Binder substitutions against a Bacteroidota DUF4382 domain-containing protein

Target, the DUF4382 domain-containing protein (possibly a single domain of it): MKIRKTTLAAAFAATMFFVACDKDDKKPTTELSVHLTDNPYDATAVDVDIREVNVKVDGSDWISLPTHVGIYNLLDYQNGLDTLVCKGSIPAGRLQEVRFVLGSENSITIADTKYPLTIPSGSESGLKLKIDRDLRPVSDSIVVDFDAALSIFQEGTGDFKLKPVIKLK

Starting minibinder: QSSSDFTLKPGYNKKTGEWRAFVISKKPIKVKNETILGYKVKPIFNNILVIYLKSKKDFDELAKNFEELKKELKKQ

The two are predicted to dock like this:
Amino acid sequence: MKIRKTTLAAAFAATMFFVACDKDDKKPTTELSVHLTDNPYDATAVDVDIREVNVKVDGSDWISLPTHVGIYNLLDYQNGLDTLVCKGSIPAGRLQEVRFVLGSENSITIADTKYPLTIPSGSESGLKLKIDRDLRPVSDSIVVDFDAALSIFQEGTGDFKLKPVIKLK
Amino acid sequence: QSSSDFTLKPGYNKKTGEWRAFVISKKPIKVKNETILGYKVKPIFNNILVIYLKSKKDFDELAKNFEELKKELKKQ
């Protein structure tokens, strides 16, 4: 009967069509976690205002990751401790750059006194770290060391500046 | 002293249980030695010195002997 052959052909066509749709070129992604750590430092607190985390993959423009925006006391993340700053999906490939964008609410506390940390004129609030690393296919994690000792310097007594120095752990 | 160029303040790190003293100066301090009055010392800025302590008792002793501490700092 013609109806039976037509029904079987439609089922096979639907199956083939379904398989062809599954072969579409979807770009793979990696879920990247970015963690922040620091080295030992002798102040009472070092508070850094983190607003954005951006990355470049395979020569892309800056890709903004979902960032846990806020004030981070770097001295809480010493001696093997770290904290998650952002997590999000990015194109799989070669991670080339990571950038932190800082707000204005940066400070150092020495004993009981809190001093503002100002970013020098002509310095951008964004810090770039060049990386040359293949991302793992499904998920990957990096740890960025914000070096308080190299990042904080004094201009005169009581005037403290922040010129952040970051590196990959 | 009727006027002091140095201020002595305590610091306590609740996470590590460590005590510190901070010497804050109106003028830059130079520190040649790794110790002063038997305590390890480290400059953290041009006018601020960290003194590593074992306890609050050590800070109280430094505070009682603040004039001797100031003399040692001026010898640097």
């Amino acid at each position: 009967m013609k109806i039976r052959k037509t029904t079987l052909a439609a089922a096979f066509a639907a199956t083939m069509f379904f398989v062809a749709c599954d072969k579409d070129d979807k770009k793979p992604t990696t879920e990247l976690s970015v963690h922040l750590t620091d080295n030992p430092y002798d102040a009472t607190a070092v508070d850094v205002d983190i607003r954005e985390v951006n990355v470049k993959v395979d020569g892309s423009d800056w890709i903004s990751l979902p960032t846990h925006v806020g004030i981070y006391n770097l001295l809480d993340y010493q001696n093997g401790l770290d904290t998650l700053v952002c997590k999000g999906s990015i194109p799989a490939g070669r991670l080339q750059e990571v950038r932190f964008v800082l707000g204005s609410e940066n400070s150092i506390t020495i004993a009981d006194t809190k001093y503002p940390l100002t970013i020098p004129s002509g310095s951008e609030s964004g810090l770039k770290l060049k990386i040359d690393r293949d991302l793992r296919p499904v998920s990957d994690s990096i740890v960025v060391d914000f070096d308080a000792a190299l990042s904080i310097f004094q201009e005169g007594t009581g005037d403290f500046k922040l010129k952040p120095v970051i590196k990959l752990k | 002293q009727s006027s002091s160029d140095f201020t002595l303040k305590p610091g306590y790190n609740k996470k590590t249980g460590e005590w510190r003293a901070f010497v804050i100066s109106k003028k830059p301090i130079k520190v040649k030695n790794e110790t002063i009055l038997g305590y390890k010392v480290k400059p953290i800025f041009n006018n601020i010195l960290v003194i590593y302590l074992k306890s609050k008792k050590d800070f109280d002793e430094l505070a009682k002997n603040f004039e001797e501490l100031k003399k040692e700092l001026k010898k640097q």

Every structure and binding outcome described here comes from computation rather than experiment.

Variant 1. Incorporating Lys15Tyr, Phe45Trp and Asn46Asp into the starting binder is predicted to reduce affinity sharply. Binder Phe45, on strand 3, originally sits against a largely hydrophobic patch including target Ile108, Ile110, Ile152 and Phe160. In the binder's loops, the Asn46 backbone hydrogen-bonds to target Gln154, and Lys15 grazes target Leu75 and Asp76. Tryptophan may be too bulky for the patch, but the variant has no reliable pose and the three effects cannot be separated.

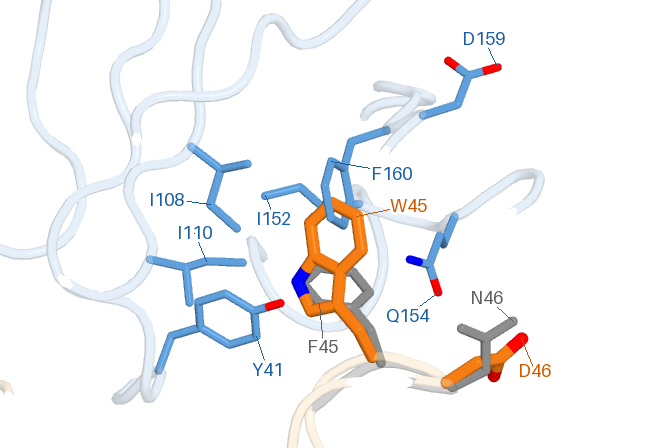
Phe45Trp and Asn46Asp laid onto the earlier pose, with old side chains gray, new ones orange and target residues, including Ile110, Gln154 and Phe160, blue. The close-ups each come from a single predicted structure, whose polar contacts are dashed; the text follows the consensus of the predictions, so the two can differ.

Variant 2. Swap in Ile44Leu and the design ends up a stronger predicted binder. On strand 3, isoleucine only brushes target Asp42, whereas leucine rests against target Tyr41, Asp42 and Ile110. Moving the branch point farther from the backbone probably improves the fit, although binder Asn47 loses touch with target Thr157. This becomes the running best.

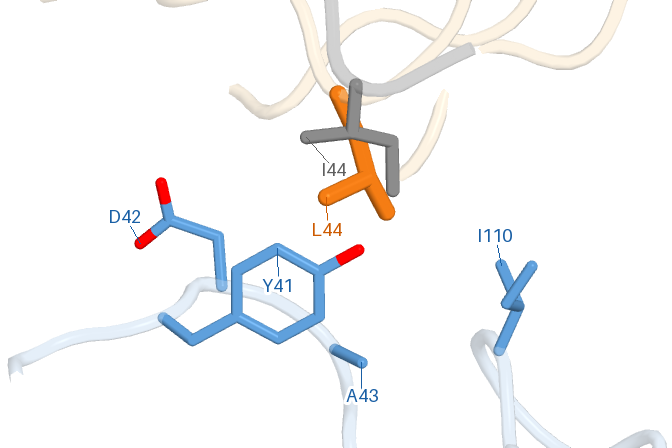
Ile44Leu beside target Tyr41, Asp42, Ala43 and Ile110.

Variant 3. With Lys9Met and Lys15Arg introduced, predicted affinity falls steeply. In the running best, Lys9 on strand 1 lies against target Ala111 and forms a salt bridge with target Asp112, while binder Lys15 touches target Asp76. Methionine cannot keep the charge pair, a plausible cause, but the complex is not confidently modelled and Arg15 may contribute.

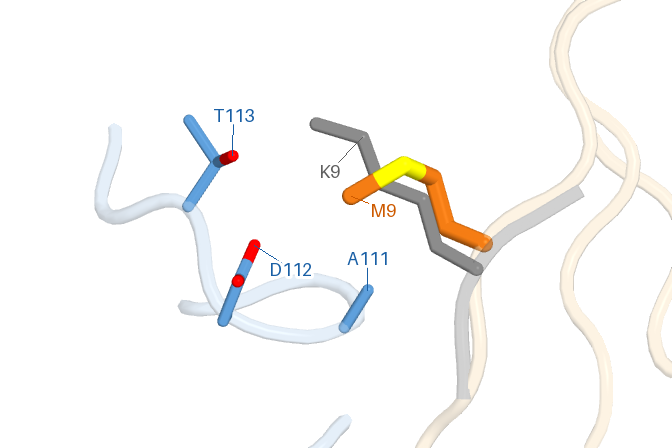
Lys9Met beside target Ala111, Asp112 and Thr113.

Variant 4. Within the binder, the Phe22Tyr, Phe45Leu and Val50Lys substitutions greatly decrease computed affinity. Beforehand, Phe22 on strand 2 contacts target Ile110 and Ala111, and Val50 on strand 4 contacts target Asp42. No dependable pose emerges. Leucine may underfill the hydrophobic patch, or lysine may crowd Asp42 despite its complementary charge.

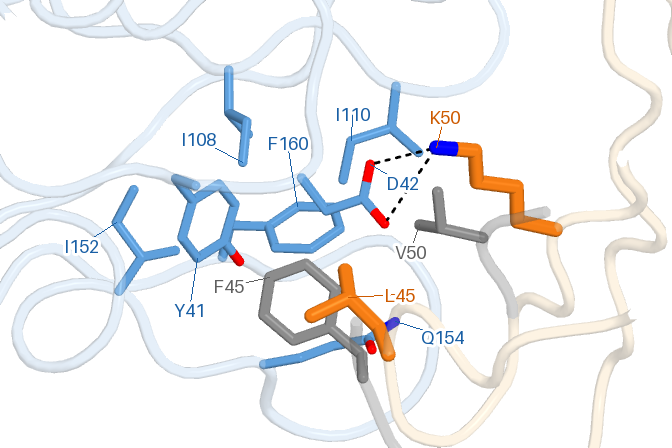
Phe45Leu and Val50Lys with target Asp42, Ile108, Ile110, Ile152 and Phe160.

Variant 5. Incorporating Phe45Trp, Asn47Arg and Tyr52Arg is expected to reduce affinity substantially. In the running best, loop residue Asn47 hydrogen-bonds to target Gln154, and Tyr52 on strand 4 to target Asp42. The new contacts cannot be placed with confidence. Trp45 is shared with variant 1, which again suggests crowding, although either long arginine could also disturb the fit.

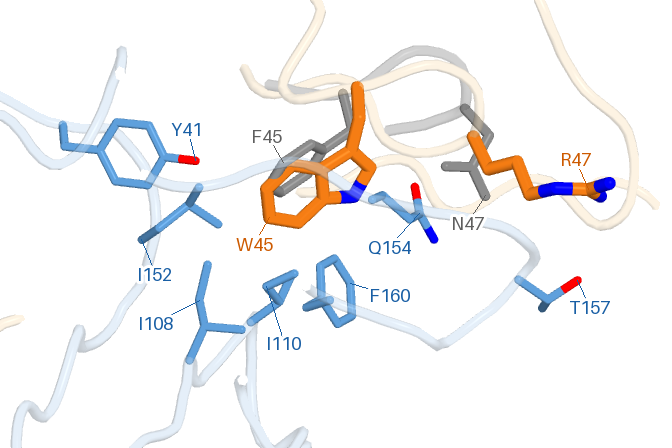
Phe45Trp and Asn47Arg with target Ile110, Gln154, Thr157 and Phe160.

Variant 6. Swap in Leu44Ser and the design ends up a much weaker predicted binder. Leucine's packing against target Tyr41, Asp42 and Ile110 shrinks to a glancing contact with Asp42. Serine is presumably too small and polar to fill this space. Together with variant 2, this suggests that position 44 needs both nonpolar bulk and a suitable shape.

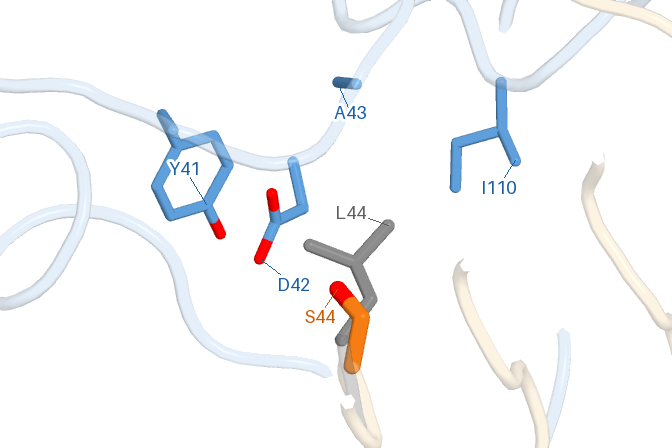
Leu44Ser beside target Tyr41, Asp42, Ala43 and Ile110.

Variant 7. With Lys15Tyr and Phe22Tyr introduced, predicted affinity rises sharply. Where Lys15 touches target Asp76, Tyr15 hydrogen-bonds to target Asn73 and Asp76 and lies against Leu75, Asp76 and Gln78. Binder Tyr22 keeps the ring's packing and adds a hydrogen bond to the backbone of target Asp42. Binder Arg20 also gains a bond to the backbone of target Ala43, while binder Lys42 loses its salt bridge to Asp42. Both substitutions enter the running best, their shares of the gain unresolved. Their poor showing in variants 1 and 4 probably reflects the accompanying changes.

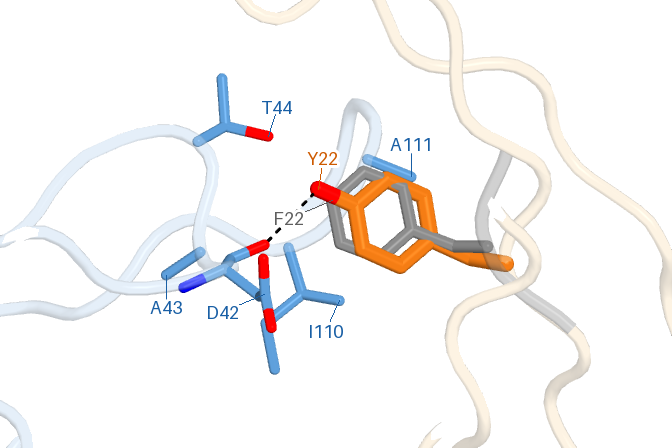
Phe22Tyr beside target Asp42, Ala43, Ile110 and Ala111.

Variant 8. Within the binder, the Tyr15Asn, Asn46Ser and Ile48Leu substitutions greatly decrease modelled affinity. Of tyrosine's partners, the shorter Asn15 retains only target Asp76, and Ser46 lacks the backbone hydrogen bond to target Gln154. On strand 4, Leu48 contacts target Ile110 as isoleucine does, but binder Leu44 no longer reaches it. Any of these losses could contribute.

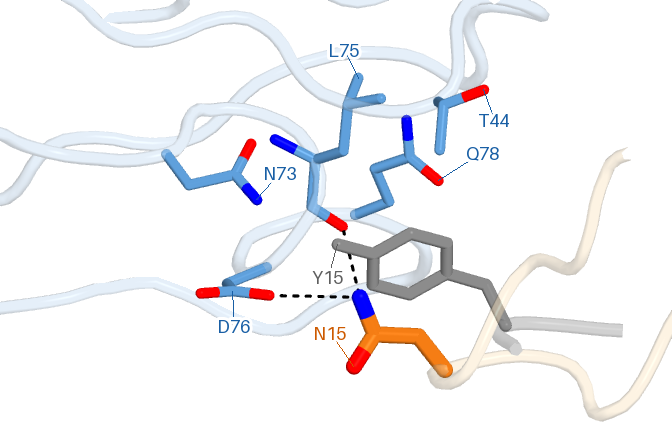
Tyr15Asn beside target Asn73, Leu75, Asp76 and Gln78.

Variant 9. Incorporating Phe6Tyr, Gly11Glu and Tyr22Phe is predicted to boost affinity. On strand 1, Glu11 touches and hydrogen-bonds to target Thr44, where glycine makes no stable contact; neither residue at position 6 consistently meets the target. Restoring Phe22 gives up the bond to the target's Asp42 backbone but keeps the packing against Ile110 and Ala111, so the hydroxyl appears dispensable here. Glu11 is a plausible source of the gain, though it is not tested alone. All three pass into the running best.

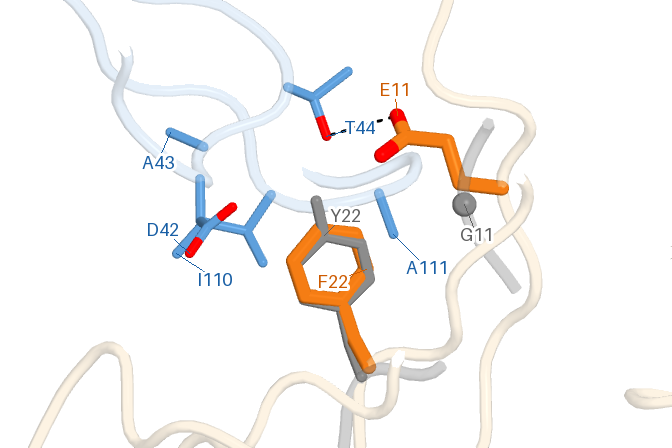
Tyr22Phe and Gly11Glu with target Asp42, Thr44, Ile110 and Ala111.

Variant 10. Swap in Arg20Glu, Phe22Leu and Phe45Pro and the design ends up a far weaker predicted binder. Arg20, on strand 2, normally forms a salt bridge with target Asp42 and hydrogen-bonds to the backbone of Asp42 and Ala43. Without a trustworthy pose, the explanation rests on chemistry: glutamate likely repels Asp42, two aromatic rings leave target Ile110, and proline, lacking a backbone NH, may disrupt strand 3.

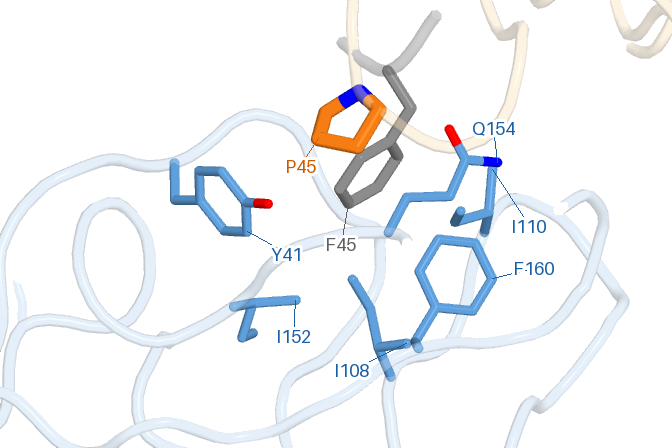
Phe45Pro laid onto the earlier pose, near target Ile108, Ile110, Ile152 and Phe160.

Variant 11. With Arg20Gln, Asn47Ser and Tyr52Lys introduced, computed affinity falls steeply. Gln20 still bonds to the backbone of target Asp42 but loses the salt bridge and the Ala43 bond. Lys52 replaces tyrosine's hydrogen bond and packing at Asp42 with a salt bridge, while Ser47 bonds to target Gln154 and touches Thr157. Other contacts come and go. The new charge pair apparently cannot offset the losses, though no single substitution can be blamed.

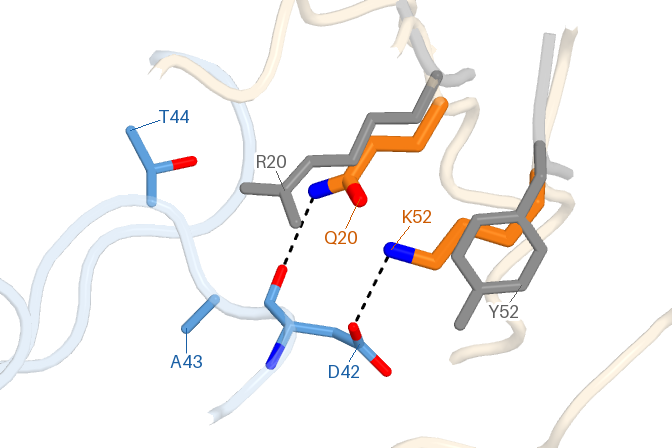
Arg20Gln and Tyr52Lys beside target Asp42, Ala43 and Thr44.

Variant 12. Within the binder, the Tyr15Lys reversion decreases predicted affinity. Lysine forms a salt bridge with target Asp76 but gives up the hydrogen bond to Asn73 and the packing against Leu75 and Gln78. Binder Asn46 also loses its bond to target Gln154. This single substitution isolates a benefit of Tyr15, whose broad contact seems worth more than the charge pair.

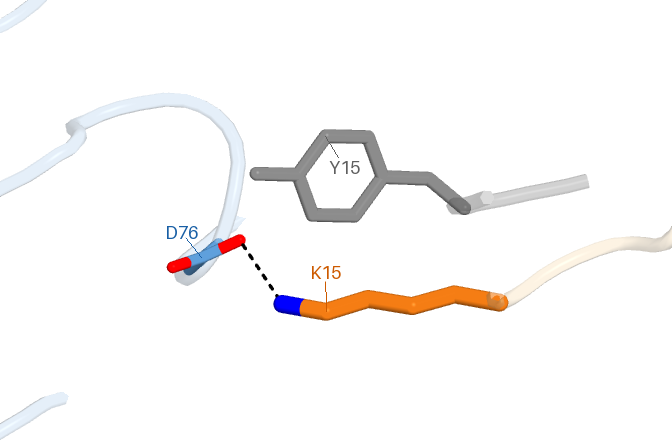
Tyr15Lys near target Asp76, with the old binder laid onto the new pose.

Variant 13. Incorporating Tyr15Glu is expected to reduce affinity severely. Glutamate keeps none of tyrosine's contacts, probably because target Asp76 repels it. The effects extend further: binder Arg20 loses its salt bridge to target Asp42, and binder Leu44 and Phe45 both lose contact with target Ile110.

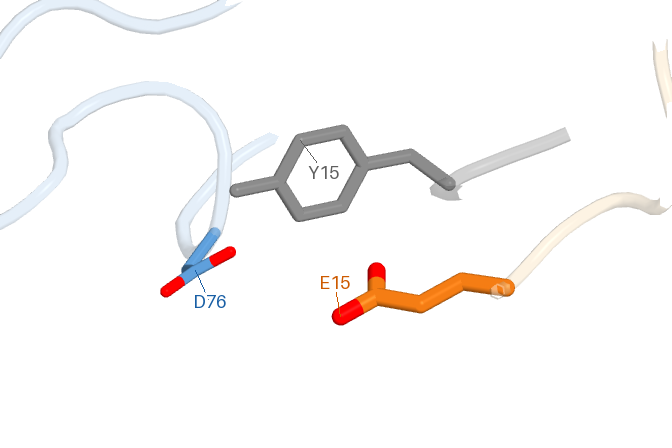
Tyr15Glu near target Asp76, with the old binder laid onto the new pose.

Variant 14. Swap in Tyr15Leu and the design ends up a much weaker predicted binder. Leucine touches only target Leu75, and its side chain cannot hydrogen-bond to target Asn73 or Asp76. Hydrophobicity alone seems insufficient on this mixed surface, where tyrosine offers both a ring and a polar tip.

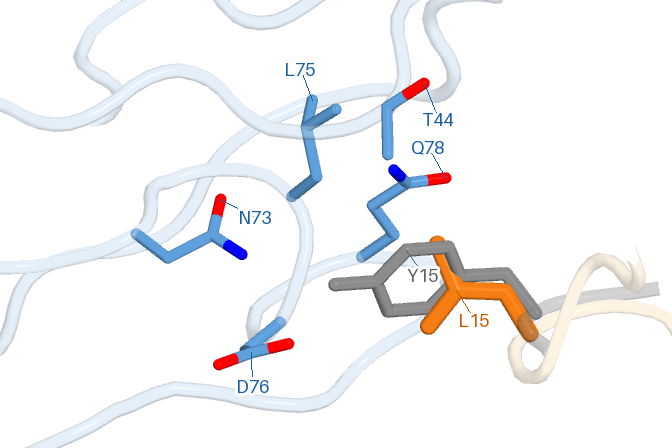
Tyr15Leu beside target Asn73, Leu75, Asp76 and Gln78.

Variant 15. With Tyr15Gln and Tyr52Asp introduced, modelled affinity falls. Gln15 engages only target Leu75, through packing and a hydrogen bond to its backbone. Asp52 places a negative charge near target Asp42 in place of tyrosine's hydrogen bond, and binder Arg20 loses its salt bridge there. The contacts do not explain why this costs less than Tyr15Leu alone.

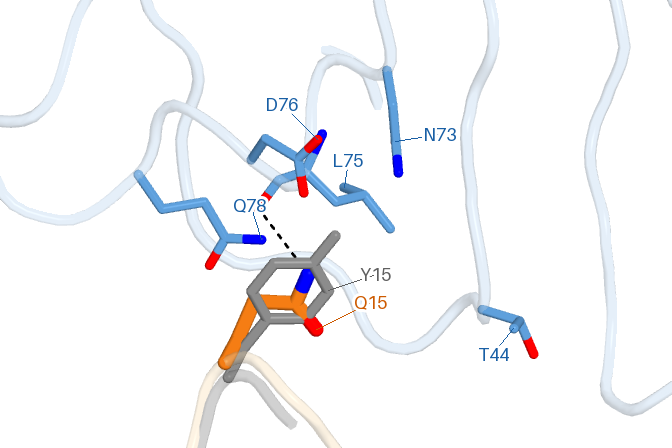
Tyr15Gln beside target Asn73, Leu75, Asp76 and Gln78.

Variant 16. Within the binder, the Leu49Trp substitution leaves predicted affinity about the same. Neither side chain at this strand 4 position makes a lasting contact with the target, so the added bulk presumably has nothing to engage. The substitution is not carried forward.

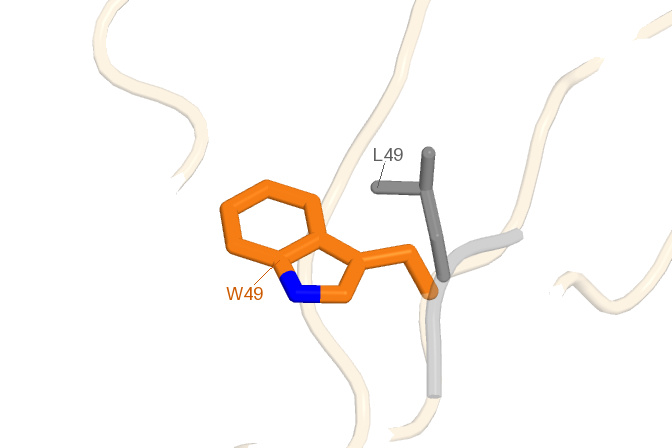
Leu49Trp, with no target residue close enough to be drawn.

The overall best is variant 9, which carries Phe6Tyr, Gly11Glu, Lys15Tyr and Ile44Leu. Its interface is confidently modelled, and it is predicted to bind far better than the start.

Final sequence: QSSSDYTLKPEYNKYTGEWRAFVISKKPIKVKNETILGYKVKPLFNNILVIYLKSKKDFDELAKNFEELKKELKKQ

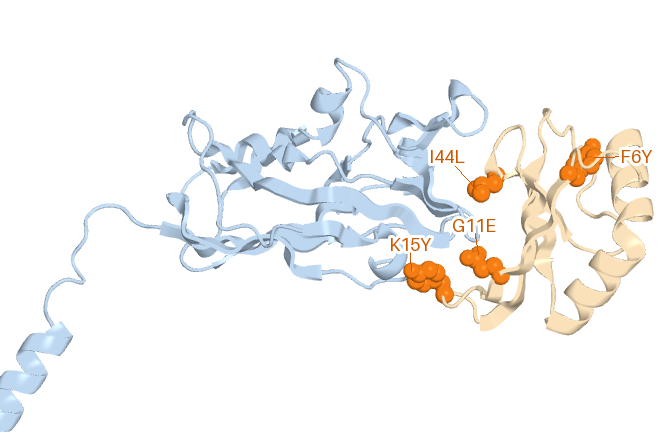
The final complex, with the target pale blue, the binder pale orange and side chains that differ from the start as orange spheres.

Against this target, the predictions favor close nonpolar packing around target Ile110, supplied by binder Phe22, Leu44, Phe45 and Ile48. Leucine at position 44 outperforms both isoleucine and serine. Every variant replacing Phe45 fares far worse, although each carries other substitutions. At binder position 15 they favor tyrosine, which combines packing against target Leu75 with hydrogen bonds to Asn73 and Asp76; lysine is poorer, and leucine and glutamate much poorer.

The favored polar contacts rest on less direct evidence. Target Asp42 is met by positively charged binder Arg20 and Lys42 and by the hydrogen-bonding Tyr52. Binder Lys9 pairs with target Asp112, binder Glu11 bonds to target Thr44, and binder Asn46 and Asn47 hold target Gln154. The predictions favor preserving these pairings, keeping acidic side chains away from target Asp42 and Asp76, and not trading a well-packed tyrosine for a salt bridge.